Student: An arginine on one of the target's helices meets an acidic side chain from each chain of this antibody Fv. The target is holo-[acyl-carrier-protein] synthase from Eubacteriales: MIGVDMVEIERIKKLIEKNERFIERNFSEKERILFREKANPLQSISANFAGKEAVSKVFGTGIRGFNLNDISIERDDLGKPIVVLYNGALEQARRQRIQRVELSLSHTSEHAIAFAIAIFETT

The starting Fv is: VH: QVQLVQSGAEVKKPGASVKVSCKASGYDITDDYIHWVRQAPGQGLEWMGEIIPLLGFTNYNEKFNTRVTMTRDTSTSTVYMELSSLRSEDTAVYYCVLSLSSRPSGAFDYWGQGTTVTVSS VL: DIQLTQSPSFLSASVGDRVTITCSASTSVKYVEWYQQKPGKAPKLLIYTTSNLESGVPSRFSGSGSGTEFTLTISSLQPEDFATYYCHQDNSFPATFGQGTKLEIK

Computed backbone of the complex, before any changes:
């Protein structure tokens, strides 16, 4: 199962500037810490948002019965994006026998793109 | 002043679909949450889902997730809610609701006038 | 889903009375909102973020609480306050409402 999503960075910028709840509503605490550590977090915020959308598409149902902040796009020690699922998102992955989700992020000055693929449990 | 004006009352047969519109005036709704809430006769309020018009991103209540579709037309400041496979239990007043992004809570700040949908055979 | 249970579901009171409505959440919530609904009309926001009075709402309305227990208080009931009241949360998905409290004249 695969998911892909692309967002315009300028649209994310507009949401952040006008909407005080956008970051808190859609991003986990660990993601918010990551953003605070960057001088210019806009591209990372946009890429992580695209990542959450791509991961939700891997489930085949979109975002149903869980919050976007239950899909946490974190970084390992080498800076590689990793998907960590919590609460309802974790339960959804377990029902579908998804062992993990692999994620790739990229961006330009104008767009962020995410590609997600499910790795299923072996029978 | 923000005003949400909904489309008129609908009478539908079981199995049909209904599409309700909600037009905003006096406010740019593209980056706020727009919600849909329904109320059956004599009953309480039931949240159906939400849309961020700027991104077209939707979140649906699991109860409705296979039957509800929310869309938008940002050029006309209009959002739509379509409910398919109607049953008599879907008879209700349907409200669109603006949740202002500037608040720290998810308050439902402005409500449309409501659209009565009656499902009868 | 977070269940919100209002108490009482029905309340009869006289003009001038002090009225308190309770909203109990099945698990801890950050904030609740309160709405007033009159027959044939859309709900109207009274209180946001648990305790903040919405613009144009009379000061006789107040909200309080935290965790799982929240209250709406009307300090001196007026004729126009007879309506149905709902608590609401949108802190956790999905958004949910209390079942409502119908406040009628005694």
């Amino acid at each position: 199962m695969i998911g892909v999503d692309m967002v315009e960075i300028e649209r994310i910028k507009k949401l952040i500037e006008k909407n005080e709840r956008f970051i808190e509503r859609n991003f986990s605490e660990k993601e918010r810490i990551l953003f605070r550590e960057k001088a210019n977090p806009l591209q990372s915020i946009s890429a992580n948002f695209a990542g959450k959308e791509a991961v939700s598409k891997v489930f085949g149902t979109g975002i149903r019965g869980f919050n976007l902040n239950d899909i946490s796009i974190e970084r390992d020690d080498l800076g590689k994006p990793i998907v960590v699922l919590y609460n309802g998102a974790l339960e959804q992955a377990r029902r579908q026998r998804i062992q993990r989700v692999e994620l790739s992020l990229s961006h330009t000055s104008e767009h962020a793109i995410a590609f997600a693929i499910a790795i299923f449990e072996t029978t | 002043q923000v005003q949400l004006v909904q489309s008129g009352a609908e009478v539908k047969k079981p199995g049909a679909s209904v599409k309700v519109s909600c037009k905003a005036s006096g406010y740019d709704i593209t980056d706020d949450y727009i919600h849909w809430v329904r109320q059956a006769p004599g009953q309480g309020l039931e949240w159906m889902g939400e849309i961020i018009p700027l991104l077209g991103f939707t979140n649906y209540n699991e109860k409705f997730n296979t039957r509800v579709t929310m869309t938008r037309d940002t050029s006309t400041s209009t959002v739509y809610m379509e409910l398919s496979s109607l049953r008599s239990e879907d008879t209700a007043v349907y409200y669109c609701v603006l949740s202002l992004s500037s608040r720290p809570s998810g308050a439902f700040d402005y409500w449309g006038q409501g659209t009565t949908v009656t499902v009868s055979s | 889903d977070i269940q919100l249970t209002q108490s009482p579901s029905f309340l009869s009171a006289s003009v001038g009375d002090r009225v308190t409505i309770t909203c109990s959440a099945s698990t801890s919530v950050k904030y609740v909102e309160w709405y007033q609904q009159k027959p044939g009309k859309a709900p109207k926001l009274l209180i946001y973020t648990t305790s903040n009075l919405e613009s144009g709402v009379p000061s006789r309305f107040s909200g309080s609480g935290s965790g799982t227990e929240f209250t709406l208080t009307i300090s001196s009931l007026q004729p126009e306050d007879f309506a149905t009241y709902y608590c609401h949360q949108d802190n956790s998905f999905p958004a949910t409402f209390g079942q409502g409290t119908k406040l009628e004249i005694k």

Tutor: That is Arg25, paired with H:Glu50 and L:Asp90. H: and L: mark the heavy and light chains, each numbered sequentially, and unprefixed residues are the target's. All structures and binding effects here are computed and would need experiments to confirm them.

Student: Round one changes H:aspartate 31 to glutamate in CDR-H1 and H:serine 102 to leucine in CDR-H3. The aspartate salt-bridges Lys18 and hydrogen-bonds to Asn19 through its backbone; the serine grazes Lys18 and Glu20. What consequence does this have for binding?

Tutor: Essentially none is predicted, so the starting design remains the current lead. H:Glu31 keeps the salt bridge but loses the hydrogen bond, and H:Leu102 only brushes Lys18, probably too little to matter.

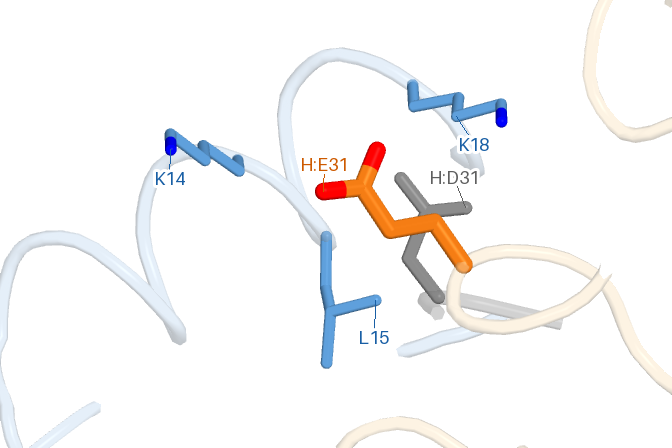
H:aspartate 31 to glutamate, old side chain gray and new orange, with the target's Lys14, Leu15 and Lys18 in blue. Here and below, any dashes link polar atoms that lie close in one sampled model; the text counts only contacts that most of the models share.

Student: Round two changes H:histidine 35 to asparagine, where the histidine just reaches Arg25. Is binding up, down or flat?

Tutor: Flat, by prediction, and the edit is dropped. H:Asn35 has no lasting target contact, suggesting a peripheral position.

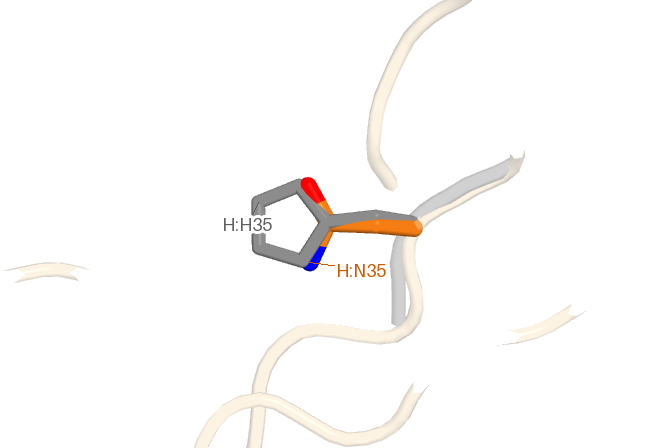
H:histidine 35 to asparagine, with the old binder overlaid on the new pose and no target residue near enough to draw.

Student: Round three changes H:aspartate 31 to asparagine, removing the charge facing Lys18. Stronger or weaker?

Tutor: Neither; predicted binding is about equal, so the aspartate stays. H:Asn31 still lies against Lys18 and bonds to Asn19. The salt bridge appears dispensable.

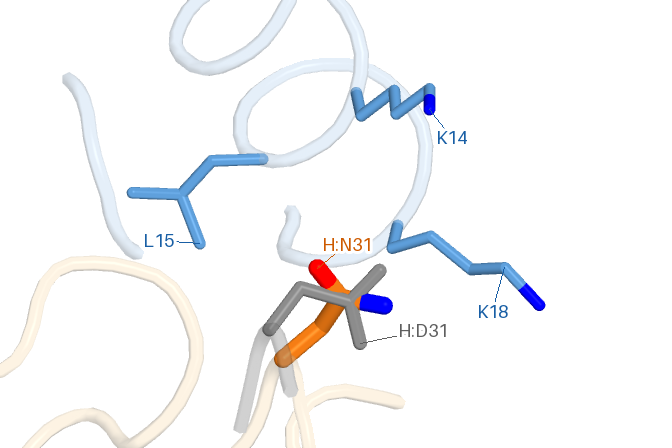
H:aspartate 31 to asparagine, beside Lys14, Leu15 and Lys18.

Student: Round four changes H:serine 99 to histidine in CDR-H3. The serine hydrogen-bonds to Arg21. What happens to binding?

Tutor: It is modelled as about unchanged, and the serine stays. H:His99 merely skims Arg21; new contacts elsewhere, with Lys14 and Asn19, may offset the loss.

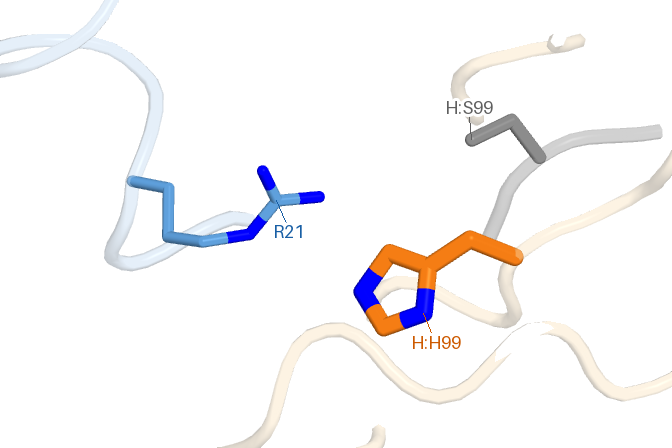
H:serine 99 to histidine, beside Arg21.

Student: Round five changes L:phenylalanine 93 to leucine in CDR-L3, where the ring rests against Asn67. Up, down or flat?

Tutor: Predicted binding goes up, making this the current lead. L:Leu93 lies against Arg25 instead, while CDR-H3 loses hydrogen bonds to Arg21 and Lys18. A smaller, branched side chain may fit the arginine's hydrocarbon stem better.

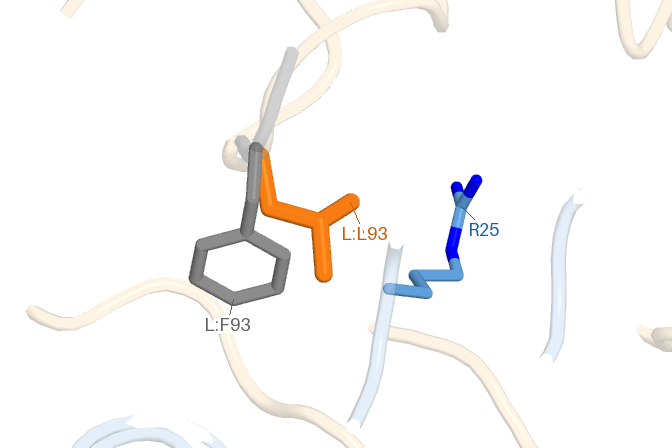
L:phenylalanine 93 to leucine near Arg25, with the old binder overlaid on the new pose.

Student: Round six changes L:leucine 93 to isoleucine at that Arg25 contact. Stronger or weaker?

Tutor: About equal in the prediction, so leucine stays. L:Ile93 touches both Arg25 and Asn67, and either branching pattern seems to fit.

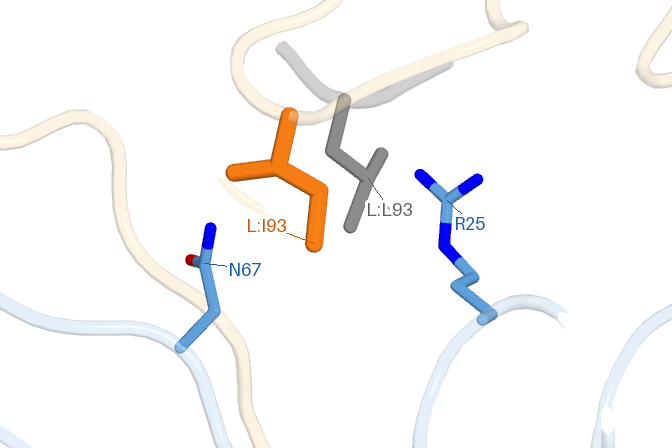
L:leucine 93 to isoleucine, with Arg25 and Asn67.

Student: Round seven changes H:phenylalanine 57 to lysine in CDR-H2 and L:leucine 93 to aspartate. The ring contacts Asn26, Phe49 and Leu68, and the leucine contacts Arg25. What is the consequence?

Tutor: Predicted binding becomes far weaker, and both edits are dropped. The Fv cannot be placed reliably, so there are no new contacts to read. Burying charge where nonpolar side chains sat is probably costly, though neither edit can be blamed alone.

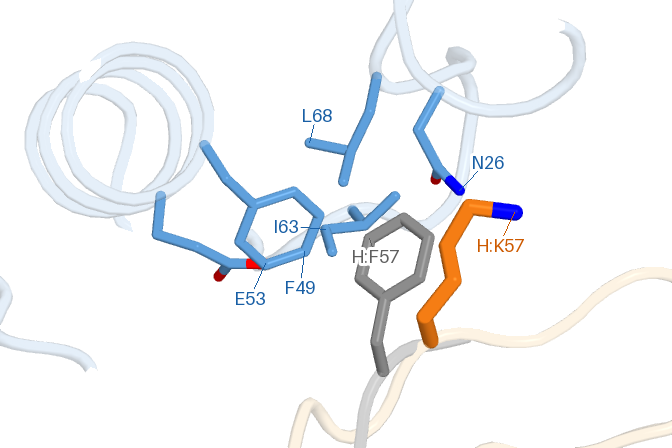
H:phenylalanine 57 to lysine, with Asn26, Phe49, Glu53, Ile63 and Leu68.

Student: Round eight changes H:proline 104 to methionine and L:aspartate 90 to leucine. The proline grazes Arg21; the aspartate salt-bridges Arg21 and Arg25, and its backbone bonds to Arg25. Up, down or flat?

Tutor: Down, as computed, so neither is kept. H:Met104 reaches Glu20, but L:Leu90 hardly meets either arginine. Losing their acidic partner is the likelier cause, although the edits come together.

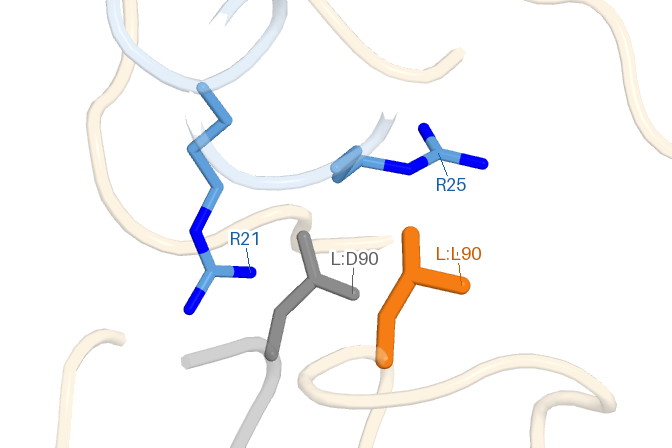
L:aspartate 90 to leucine, with Arg21 and Arg25.

Student: Round nine changes H:aspartate 31 to leucine, replacing the salt-bridge partner of Lys18. Stronger or weaker?

Tutor: Neither, by prediction, and the current lead stands. H:Leu31 spreads across Lys14, Leu15 and Lys18, and its backbone bonds to Asn19. Nonpolar contact seems able to stand in for charge here.

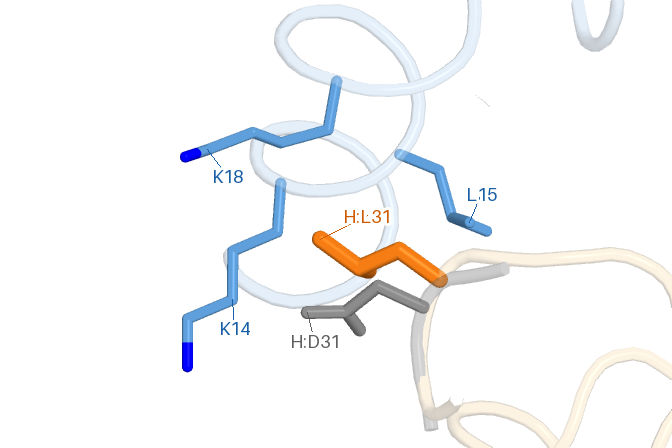
H:aspartate 31 to leucine, beside Lys14, Leu15 and Lys18.

Student: Round ten changes H:tyrosine 33 to leucine in CDR-H1. The tyrosine leans on Arg25 and hydrogen-bonds to Asn26. What does that do to binding?

Tutor: It is predicted to weaken, so tyrosine stays. H:Leu33 makes only glancing contact with Asn19 and Arg25. It probably lacks the ring's reach, and it has no hydroxyl to offer Asn26.

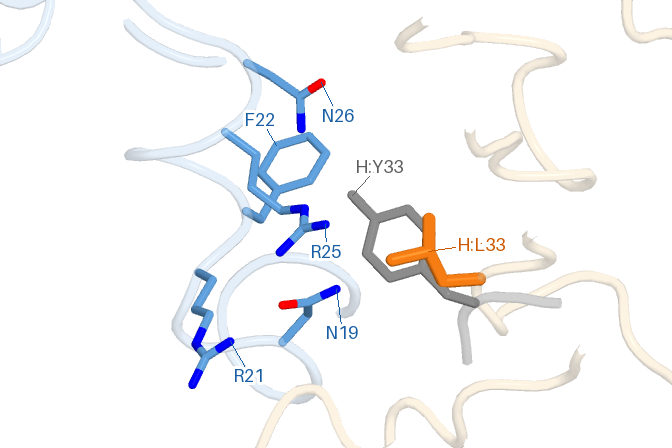
H:tyrosine 33 to leucine, with Asn19, Arg21, Phe22, Arg25 and Asn26.

Student: Round eleven changes H:phenylalanine 57 to leucine and H:serine 101 to alanine. The ring touches Asn26, Phe49 and Leu68; the serine touches Lys18 and Asn19. Up, down or flat?

Tutor: Up in the prediction, and both join the current lead. H:Leu57 nestles against Phe22 and Leu68, while H:Ala101 keeps Asn19 and gains a backbone-to-backbone hydrogen bond with Glu20. Either could explain the gain, which comes despite H:Tyr33 losing its bond to Asn26.

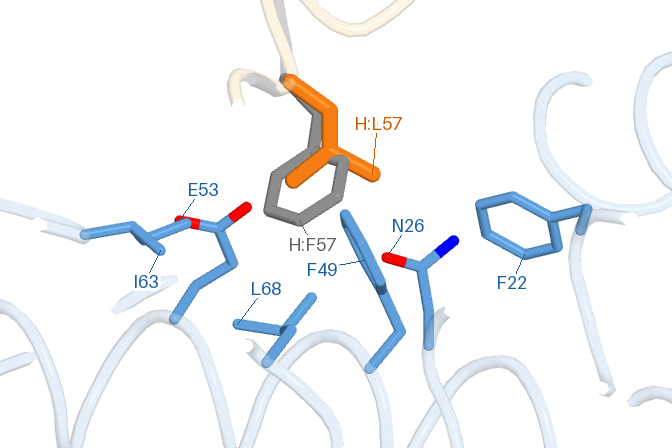
H:phenylalanine 57 to leucine, among residues including Phe22, Phe49 and Leu68.

Student: Round twelve returns H:leucine 57 to phenylalanine and changes L:leucine 93 to tyrosine. The first leucine touches Phe22 and Leu68, the second Arg25. Stronger or weaker?

Tutor: Weaker, as modelled, so both leucines stay. H:Phe57 contacts Phe49, Glu53, Ile63 and Leu68, and L:Tyr93 touches Asn67 and hydrogen-bonds to Arg25. Those contacts don't explain the decline. The rings may disturb other interactions, since H:Asp32 loses its salt bridge with Lys18.

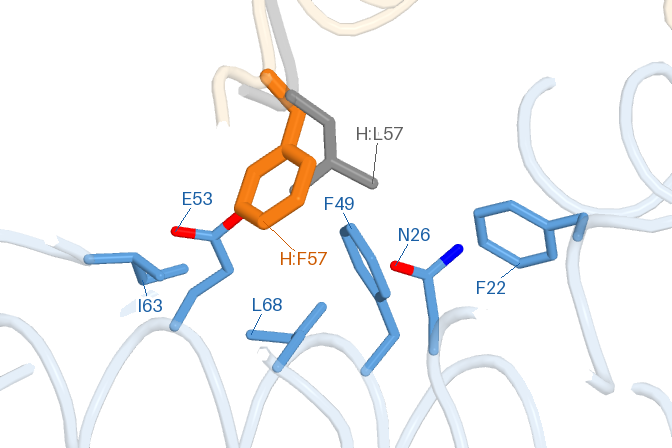
H:leucine 57 to phenylalanine, among residues including Phe49, Glu53, Ile63 and Leu68.

Student: Round thirteen changes H:aspartate 31 to leucine and L:leucine 93 to isoleucine. The old residues rest against Lys18 and Arg25 respectively. What follows for binding?

Tutor: It is predicted to strengthen, and both enter the current lead. H:Leu31 adds Leu15 and a backbone bond to Asn19, L:Ile93 keeps Arg25, and H:Tyr33 regains its Asn26 bond. Each edit alone is neutral on the earlier lead, so the gain may depend on their pairing or on round eleven's edits.

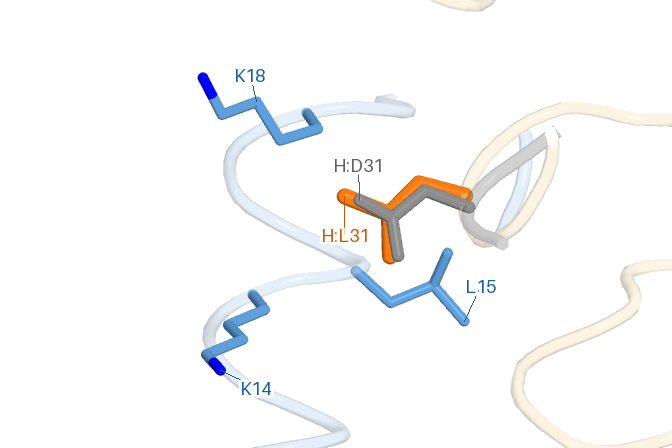
H:aspartate 31 to leucine, with Lys14, Leu15 and Lys18.

Student: Round fourteen changes H:isoleucine 52 to leucine in CDR-H2, where it contacts Leu15 and Phe22. Up, down or flat?

Tutor: Computed binding is up, and the edit is kept. H:Leu52 has the same partners, but H:Leu55 now reaches Arg11, H:Leu57 trades Phe22 for Phe49, and framework H:Tyr60 meets Arg64. Moving the branch point may let the loop settle better.

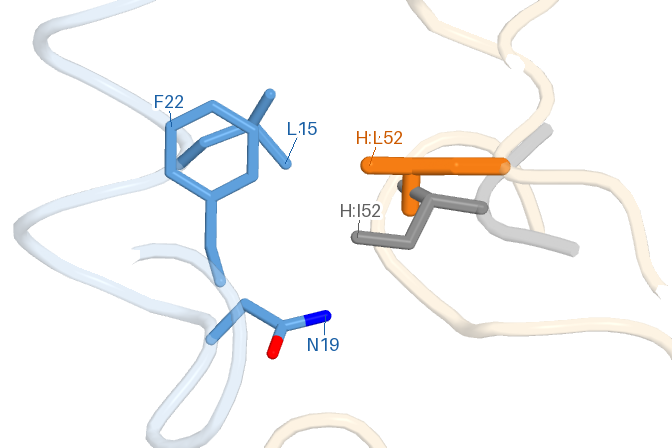
H:isoleucine 52 to leucine, with Leu15, Asn19 and Phe22.

Student: Round fifteen changes H:leucine 52 to valine, against the same Leu15 and Phe22. Stronger or weaker?

Tutor: Weaker, by prediction, so leucine stays. H:Val52 keeps Leu15 but seems too short for Phe22, and CDR-H3 loses backbone bonds to Glu20 and Arg21.

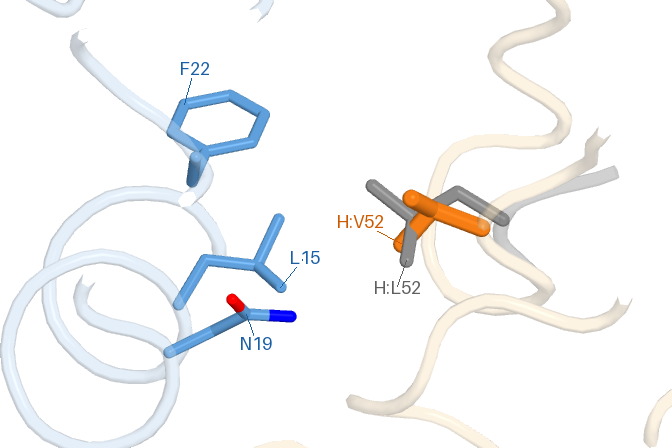
H:leucine 52 to valine, with Leu15, Asn19 and Phe22.

Student: Round sixteen changes H:leucine 54 to phenylalanine and H:alanine 101 to glycine. The leucine touches Arg11 and Leu15, the alanine Asn19, and their backbones bond to Arg11 and Glu20 respectively. What is the effect?

Tutor: Binding is expected to weaken, and neither edit is kept. The backbone bonds survive, but H:Phe54 loses Leu15 and H:Gly101 loses Asn19. Either loss, or glycine's flexibility, could be responsible.

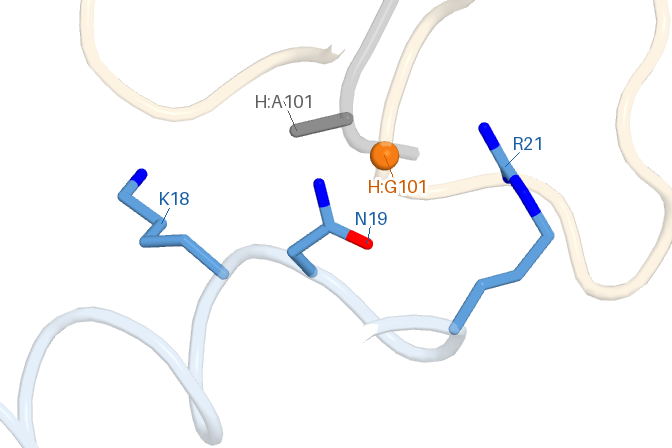
H:alanine 101 to glycine, with Lys18, Asn19 and Arg21.

Student: Which design is best overall?

Tutor: The one from round fourteen, predicted to bind far better than the start. It carries H:Leu31, H:Leu52, H:Leu57, H:Ala101 and L:Ile93: VH: QVQLVQSGAEVKKPGASVKVSCKASGYDITLDYIHWVRQAPGQGLEWMGEILPLLGLTNYNEKFNTRVTMTRDTSTSTVYMELSSLRSEDTAVYYCVLSLASRPSGAFDYWGQGTTVTVSS VL: DIQLTQSPSFLSASVGDRVTITCSASTSVKYVEWYQQKPGKAPKLLIYTTSNLESGVPSRFSGSGSGTEFTLTISSLQPEDFATYYCHQDNSIPATFGQGTKLEIK

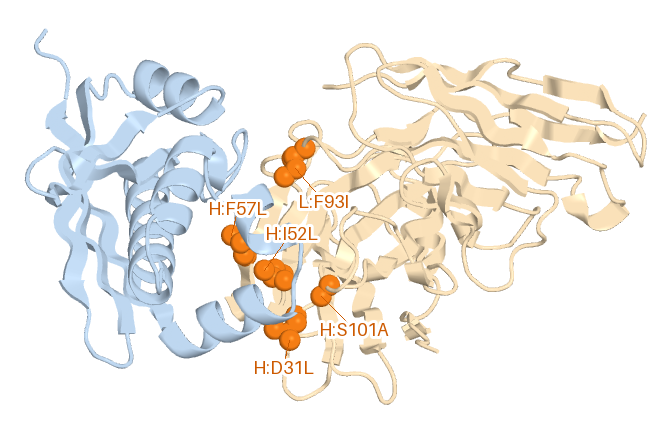
The final complex, target pale blue and binder pale orange, with side chains that differ from the start as orange spheres.

Student: What does this target want from a binder?

Tutor: The predictions favor aliphatic side chains over the nonpolar patch of Leu15, Phe22, Phe49 and Leu68, supplied by H:Leu52, H:Leu54, H:Leu55 and H:Leu57. Shape matters: at H:52, leucine outperforms both isoleucine and valine. At the patch's edge, H:31 tolerates varied chemistry, with leucine appearing in a gain only in combination.

Around Arg25, they favor the acids H:Glu50 and L:Asp90, the ring of H:Tyr33, and leucine or isoleucine at L:93. CDR-H3 adds backbone bonds to Glu20 and Arg21, with H:Ala101 against Asn19. The case for H:Glu50 and H:Leu55 rests on contacts alone.

They disfavor shortening H:Leu52 or trading H:Tyr33 for leucine. On the less certain evidence of paired edits, they also disfavor charges or rings at H:57 and L:93, losing the acid at L:90, and phenylalanine at H:54 with glycine at H:101.